The target was a YbhB/YbcL family Raf kinase inhibitor-like protein from Euryarchaeota.

Target sequence: MDGLDVRLGFDRFPRAYTCDGDDTSPGITIEGLLTPYLAVILDDPDSSGGTFTHWLIWNIPATDQIPEGIPPLGKVEYPIPAVQGMNDFSRVGYGGPCPARGESHRYFVRVYGMPVLLDLSPGSTRIELETLLRGTATQYGETMALCEREWVPAIPGR

Starting minibinder sequence: MSEEERRRHEEGMPILEKYIEFFEELVEEFDLDEEEFERILERTAREYGIPESMYEYLNYENTVFIRRRRREQRERRGGRRRR

Backbone model:
Amino acid sequence: MDGLDVRLGFDRFPRAYTCDGDDTSPGITIEGLLTPYLAVILDDPDSSGGTFTHWLIWNIPATDQIPEGIPPLGKVEYPIPAVQGMNDFSRVGYGGPCPARGESHRYFVRVYGMPVLLDLSPGSTRIELETLLRGTATQYGETMALCEREWVPAIPGR
Amino acid sequence: MSEEERRRHEEGMPILEKYIEFFEELVEEFDLDEEEFERILERTAREYGIPESMYEYLNYENTVFIRRRRREQRERRGGRRRR
């Protein structure tokens, strides 16, 4: 696969994109795209139960900037057209980092370039999406950011 | 994506931005909660013919805005008691 240059603009997740803040999706910058469509998988391989999928989104028309704040809907038109799948919180759309307090996890943003739209229904699973991407995607890039939640002392004020 | 679909989206973005400003001002002026906001949005959408896709985004964006305001209010009150 040809490489994509993927950037978040941060090395550590700002609170706004996490369960401690607004839980809104971050923006993603993409360079080197040669295909008319994009897909994104955001996941946490450091979760105790194995890789935890935070976001599945596909059929995004070619762009160098995916905006932040994609609504948690299966079919989206604003701010960009897209289809979203079921994350491992059992919700459609983005669910932000929420690691155990005191733990630091790596969150990978995986971006795929695709020559055609995927015939995949809203709310579909990671396995369904990956199966189609394996047969369709021609470009790939990824980036990583950390998230750590503040540790709270067991007996505050002592 | 067809050229017509792309054009429709591009034409809708400036309109959406005006609605975003309008509703955020109402939320601030009247300190609306989520339920109050949804009722006002529903009435406005019906009266002015806001497309469903814009309605969905406006509801989401302003719900996030309202929740942020409430969280910040709680954090100020809680912090004030201990300072």
């Amino acid at each position: 696969m040809d490489g994509l240059d993927v950037r978040l603009g941060f090395d550590r997740f700002p609170r706004a994109y996490t369960c401690d803040g607004d839980d809104t999706s971050p923006g993603i910058t993409i360079e080197g795209l040669l295909t008319p469509y994009l897909a994104v998988i955001l996941d946490d391989p450091d979760s105790s139960g194995g890789t935890f999928t935070h976001w599945l989104i596909w059929n995004i028309p070619a762009t160098d900037q995916i905006p932040e704040g994609i609504p948690p809907l299966g079919k989206v038109e604003y701010p960009i057209p897209a289809v979203q799948g079921m994350n491992d919180f059992s919700r459609v759309g983005y669910g932000g980092p929420c690691p155990a307090r005191g733990e630091s996890h790596r969150y990978f943003v995986r971006v795929y370039g695709m020559p055609v739209l995927l015939d995949l229904s809203p709310g579909s699973t990671r396995i369904e999406l990956e199966t189609l991407l394996r047969g369709t995607a021609t470009q790939y890039g990824e980036t990583m950011a950390l998230c750590e939640r503040e540790w709270v002392p067991a007996i505050p004020g002592r | 994506m067809s050229e017509e679909e792309r054009r429709r989206h591009e034409e809708g973005m400036p309109i959406l931005e005006k609605y975003i400003e309008f509703f955020e001002e109402l939320v601030e002026e009247f300190d609306l909660d989520e339920e109050e906001f949804e009722r006002i949005l529903e009435r406005t959408a019906r009266e002015y013919g806001i497309p469903e896709s814009m309605y969905e985004y406006l509801n989401y964006e302003n719900t996030v805005f309202i929740r942020r305001r409430r969280r910040e209010q709680r954090e100020r009150r809680g912090g004030r008691r201990r300072r």

All structures and effects on binding reported here were computed, and none was measured experimentally.

The first mutant carried Y60->F in helix 3 of the binder, where the tyrosine had rested against target loop residues G69, P71 and P72. The change likely made the binder far looser than the starting design, which remained the template. No reliable bound pose was obtained. Phenylalanine lacks only the hydroxyl, so this group may have mattered, although no hydrogen bond had been seen that would explain the loss.

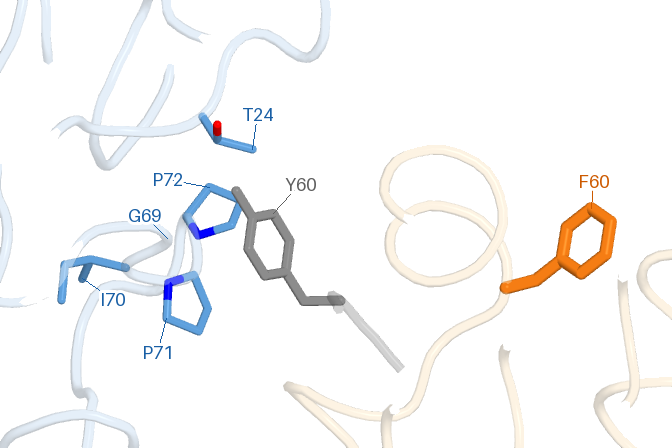
Y60->F laid onto the earlier pose near target T24 and G69 to P72, with the old side chain gray, the new one orange and target residues blue. Here and below, any dashes link polar atoms that lie close in one sampled model; the text counts only contacts that most of the models share.

The change I50->L fell in a binder loop, at a residue with no stable contact to the target. For this mutant the interface was predicted to bind better, and it became the template. The leucine made no lasting contact either, so any benefit was presumably indirect, perhaps through the way the loop led into helix 3.

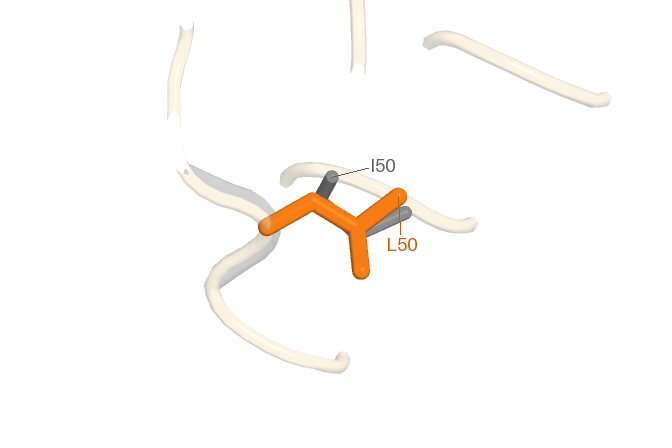
I50->L, with no target residue close enough to be drawn.

Next, V64->K replaced a helix 3 valine that lay against target D22 and T24. On this prediction, the change would weaken binding, and it was not kept. The lysine only grazed target T24 and G69, while binder Y60 gained a contact with target I70. A long, flexible side chain may have covered this spot less well than the compact valine, and it formed no salt bridge with D22 in compensation.

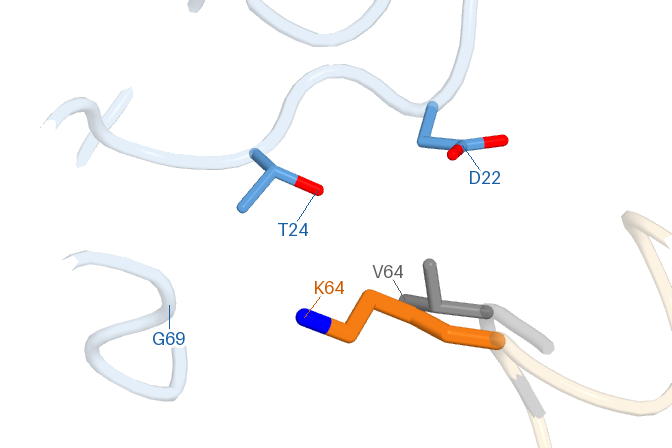
V64->K beside target D22, T24 and G69.

With Y60->R, a charged side chain replaced the ring that covered target G69, P71 and P72. The result was likely a far looser binder than the template. Again the complex could not be modelled with confidence. Aromatic rings stack well on proline, which arginine may have done poorly, but the phenylalanine result suggested that a ring alone was not enough.

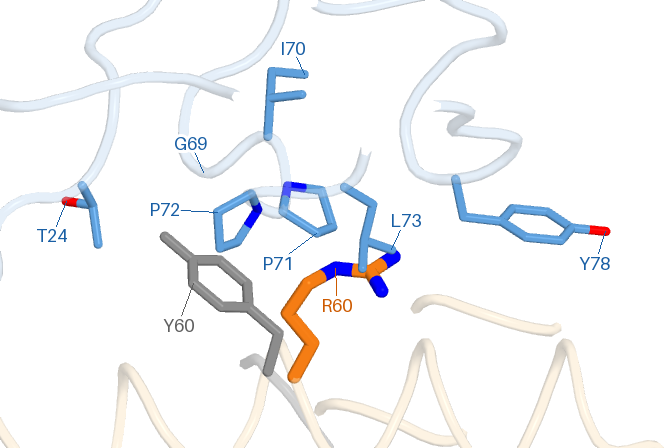
Y60->R laid onto the earlier pose near target T24, G69 to L73 and Y78.

In helix 1, H9->W replaced a histidine that hydrogen-bonded to the backbone of target E77 and P79 and touched E77, Y78 and P81. The mutant was predicted to bind far worse and was discarded. It had no dependable pose to inspect, though the larger indole may have been hard to accommodate so close to the target backbone.

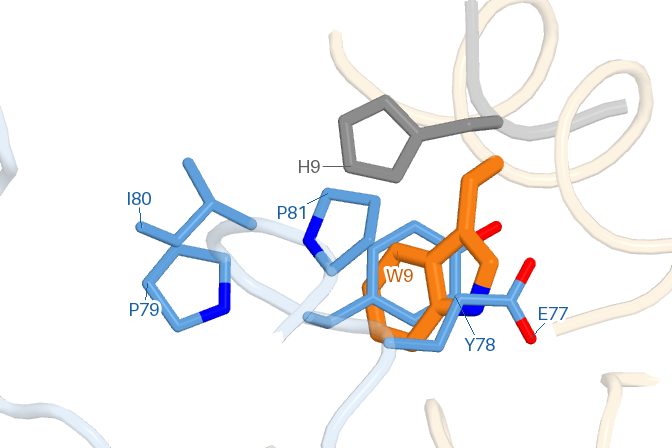
H9->W laid onto the earlier pose beside target E77 to P81.

The change R68->H removed a helix 3 arginine that formed a salt bridge with target D22. Predicted binding was about the same, and the template stood. The histidine lay against D22 and hydrogen-bonded to it, suggesting that a polar partner could serve here without a full positive charge.

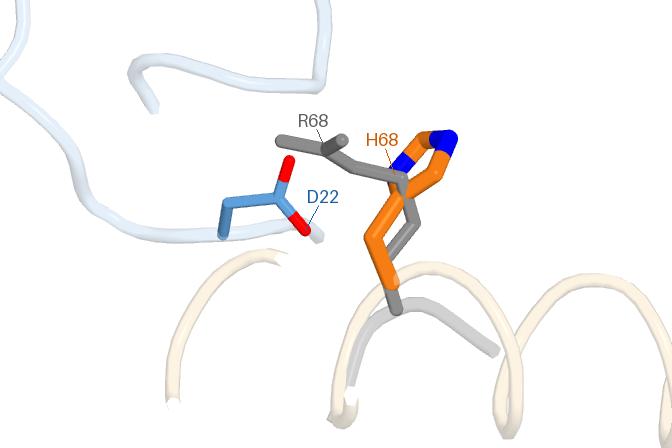
R68->H beside target D22.

The double mutant H9->Y/S53->R altered two binder residues that met the same target loop. H9 bonded to the backbone of target E77 and P79, while S53, in helix 3, hydrogen-bonded to E77 and touched Y78. Together the changes likely made the binder far looser, and neither was retained. No credible pose emerged. Both new side chains were larger and may have crowded the loop, but their effects could not be separated.

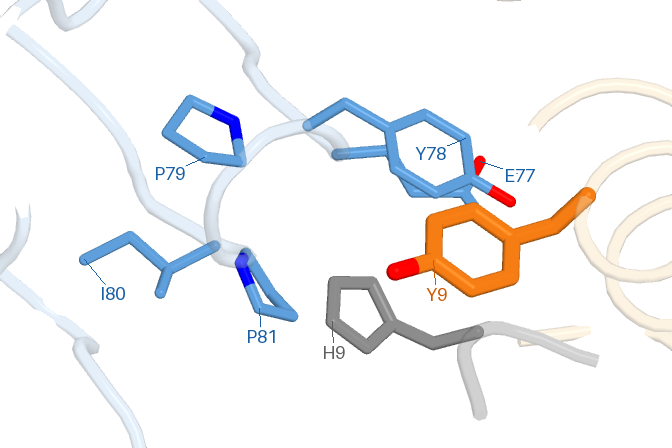
H9->Y from the double mutant, laid onto the earlier pose beside target E77 to P81.

Near the binder's C-terminus, G79->A changed a loop glycine with no persistent target contact. The modelled interface bound no differently, so the glycine was kept. The alanine also made no stable contact, and an extra methyl group probably mattered little there.

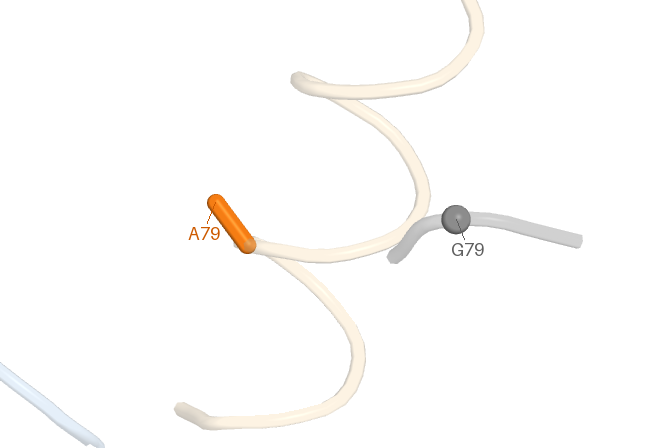
G79->A with the old binder laid onto the new pose and no target residue close enough to be drawn.

In P14->E/V64->K, the binder lost a helix 1 proline that made no steady contact, along with the valine lying on target D22 and T24. On this prediction, the pair would strengthen binding, and the mutant became the template. E14 did not engage the target, and K64 again only brushed T24 and G69. Binder Y60 reached target I70 as before, but binder M13 now also met target P79. Since V64->K alone had been unfavorable on the same template, the gain pointed to P14->E, at least in this combination. Removing a proline may have made helix 1 more regular and seated the adjacent M13 better.

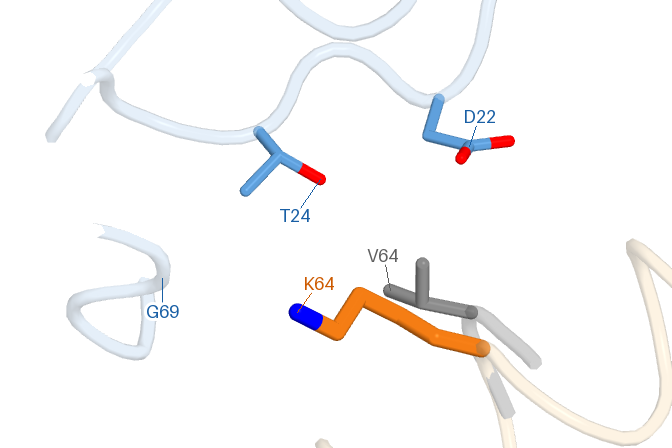
V64->K from the double mutant, beside target D22, T24 and G69.

The change E56->Q neutralized a helix 3 glutamate that leaned on target L73. It likely left the binder neither tighter nor looser, and was not carried forward. Glutamine preserved the contact, which suggested that the shape of the side chain counted for more than its charge.

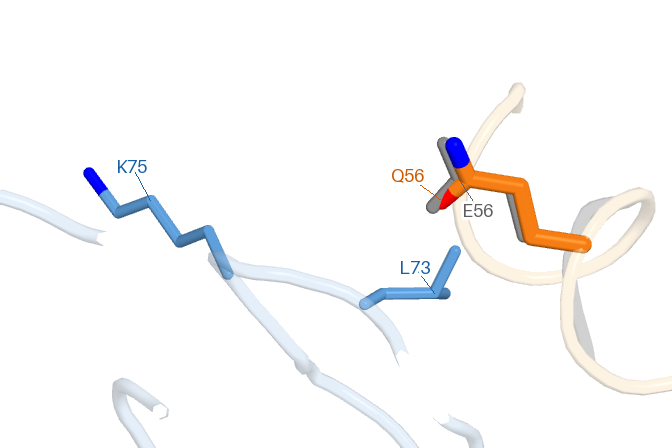
E56->Q near target L73 and K75.

Two helix 3 residues were changed in S53->F/E61->D: the serine that bonded to target E77 and touched Y78, and a glutamate that just reached target G69. This mutant was predicted to bind far worse than the template. F53 still touched E77 and Y78 but could not supply the hydrogen bond, D61 had no stable contact, and binder M54 lost hold of target Y78. Bulk in place of a small hydroxyl was a plausible cause, although E61->D may have contributed.

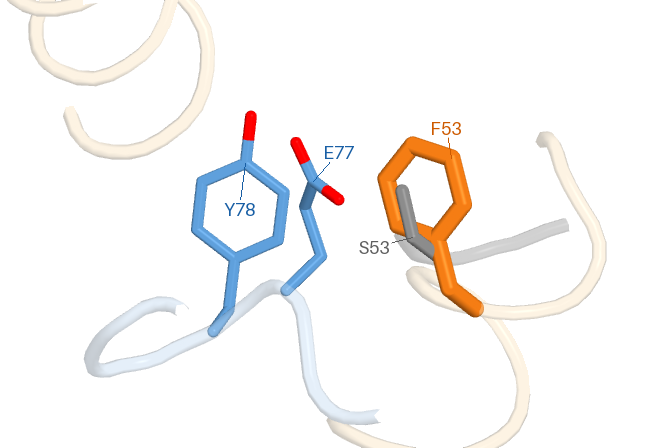
S53->F from the double mutant, beside target E77 and Y78.

The mutant S53->I/K64->A replaced the same serine and shortened the lysine at the edge of target T24 and G69. Binding was expected to be far weaker, and both changes were dropped. I53 lay against target E77 and Y78 without a hydrogen bond, and A64 made no lasting contact. Neither change was isolated, but the recurring loss of the bond to E77 suggested that nonpolar contact was a poor substitute.

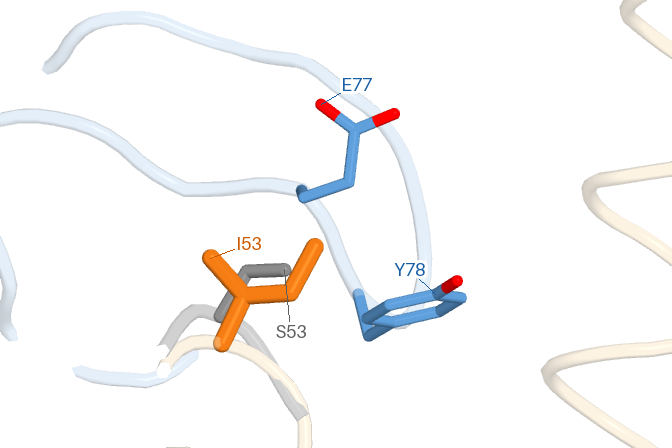
S53->I from the double mutant, beside target E77 and Y78.

With E56->Y, an aromatic ring replaced the binder glutamate resting on target L73. The change likely made the binder looser, and the template was unchanged. The tyrosine kept L73 and also reached target P71 and P72, so the contacts did not explain the outcome. As glutamine had been tolerated, bulk seemed a likelier cause than loss of charge.

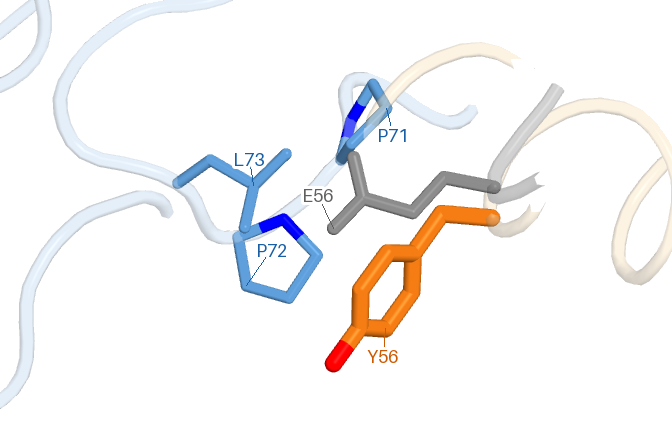
E56->Y with the old binder laid onto the new pose, near target P71, P72 and L73.

The change N62->G removed the side chain of a helix 3 asparagine that had no steady target contact. The interface was computed to bind better, and this mutant became the template. G62 made no contact itself, but binder K64 now lay against target D22. Glycine usually destabilizes a helix, yet here it may have allowed a small adjustment that brought the lysine closer.

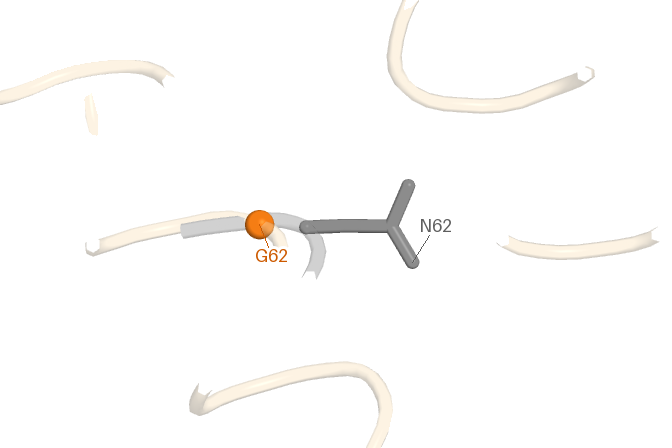
N62->G, with no target residue close enough to be drawn.

In L16->M/E61->T, the binder gave up a helix 1 leucine that contacted target Y78 and the glutamate that skimmed target G69. On this prediction, the pair would weaken binding, and it was set aside. Neither new residue held a contact, and binder K64 exchanged its packing against target D22 for a hydrogen bond to that residue's backbone. Thinner hydrophobic cover over Y78 may have been responsible, though the two changes were not tested separately.

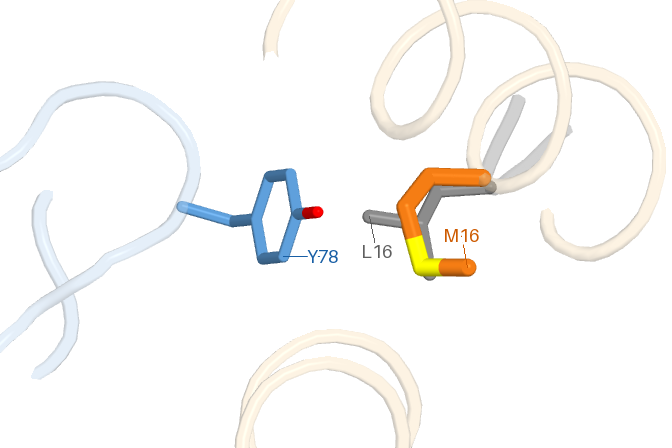
L16->M from the double mutant, near target Y78.

The change R68->P placed a proline in helix 3, where the arginine lay against target D22 and formed a salt bridge with it. This likely made the binder far looser than the template. The pose shifted and P68 scarcely reached D22. Binder K64 lost its contact with target D22, and binder R71 lost its hydrogen bond and packing with target G21, while binder H9 gained a contact with target E77. Because histidine had been tolerated here, the probable causes were distortion of the helix and the loss of any polar bond from this position.

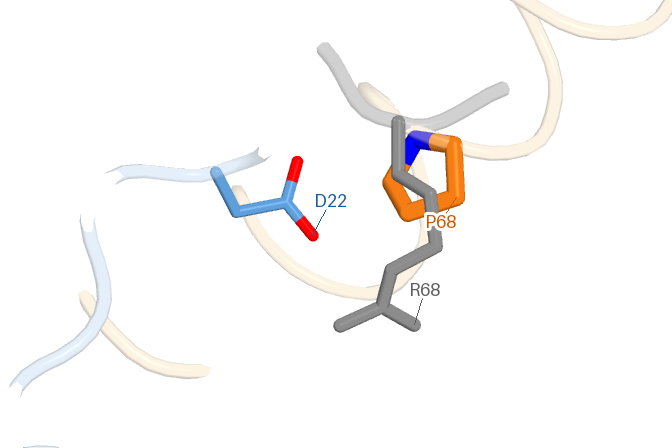
R68->P near target D22.

The mutant E56->P/R71->F changed two helix 3 residues. E56 touched target L73, and R71 lay on target G21, bonded to its backbone and formed a salt bridge with D22. The interface was predicted to bind far worse, and neither change was kept. P56 still met L73, but F71 had no stable contact, and binder S53 no longer touched target Y78. Either a proline within the helix or the loss of the arginine's polar bonds could have accounted for the result.

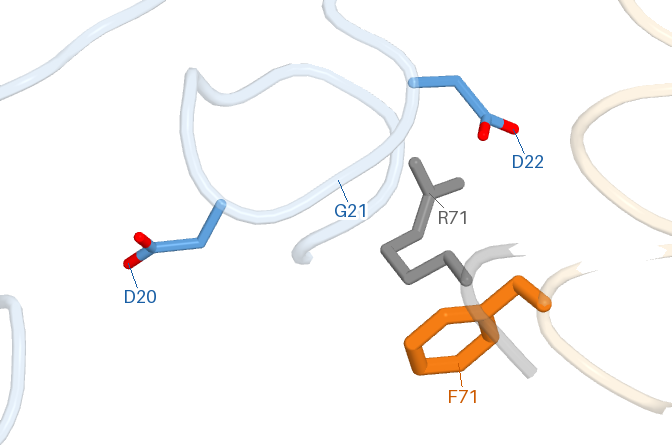
R71->F from the double mutant, near target D20, G21 and D22.

H9->W was then tested on the current template, in which the histidine bonded to the backbone of target E77 and P79 and touched Y78 and P81. Predicted binding was weaker, and the histidine was retained. This time a pose was obtained, with W9 keeping the backbone bonds and contacting all of target Y78 to P81. The contacts did not account for the loss, but both tryptophan mutants were consistent with a site better suited to a smaller ring.

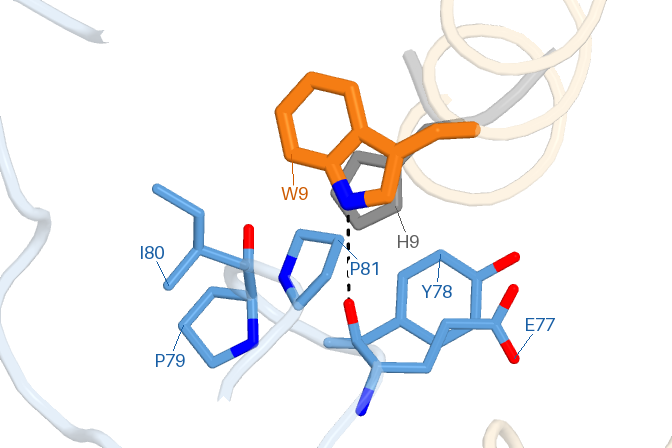
H9->W beside target E77 to P81.

The best design overall carried P14->E/I50->L/N62->G/V64->K. It was predicted to bind far better than the starting design, and its interface was modelled with confidence.

Final sequence: MSEEERRRHEEGMEILEKYIEFFEELVEEFDLDEEEFERILERTAREYGLPESMYEYLNYEGTKFIRRRRREQRERRGGRRRR

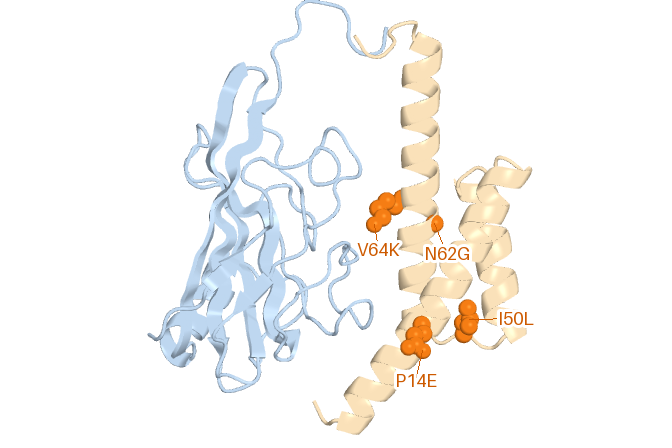
The final complex, with the target pale blue, the binder pale orange and the side chains that differ from the start as orange spheres.

The predictions favored a binder that gripped the target loop from E77 to P81 with compact hydrogen-bonding residues, histidine at binder position 9 and serine at 53, while M13, L16, M54 and Y57 surrounded target Y78. Of these, only H9 was changed on its own. Along target G69 to L73, they favored tyrosine at binder position 60 and glutamate or glutamine at 56. At target G21 and D22 they favored polar partners, arginine or histidine at binder position 68 and, less certainly, arginine at 71. Lysine at 64 was part of a predicted gain only alongside P14->E.

The predictions disfavored larger side chains at 9, 53 and 56, phenylalanine or arginine at 60, and new prolines in helix 3, with the evidence at 53 coming only from double mutants. Additional contacts did not by themselves improve predicted binding. Every gain involved a position without steady target contact (14, 50 or 62), so the predictions favored preserving the main contact residues and adjusting the structure that held them in place.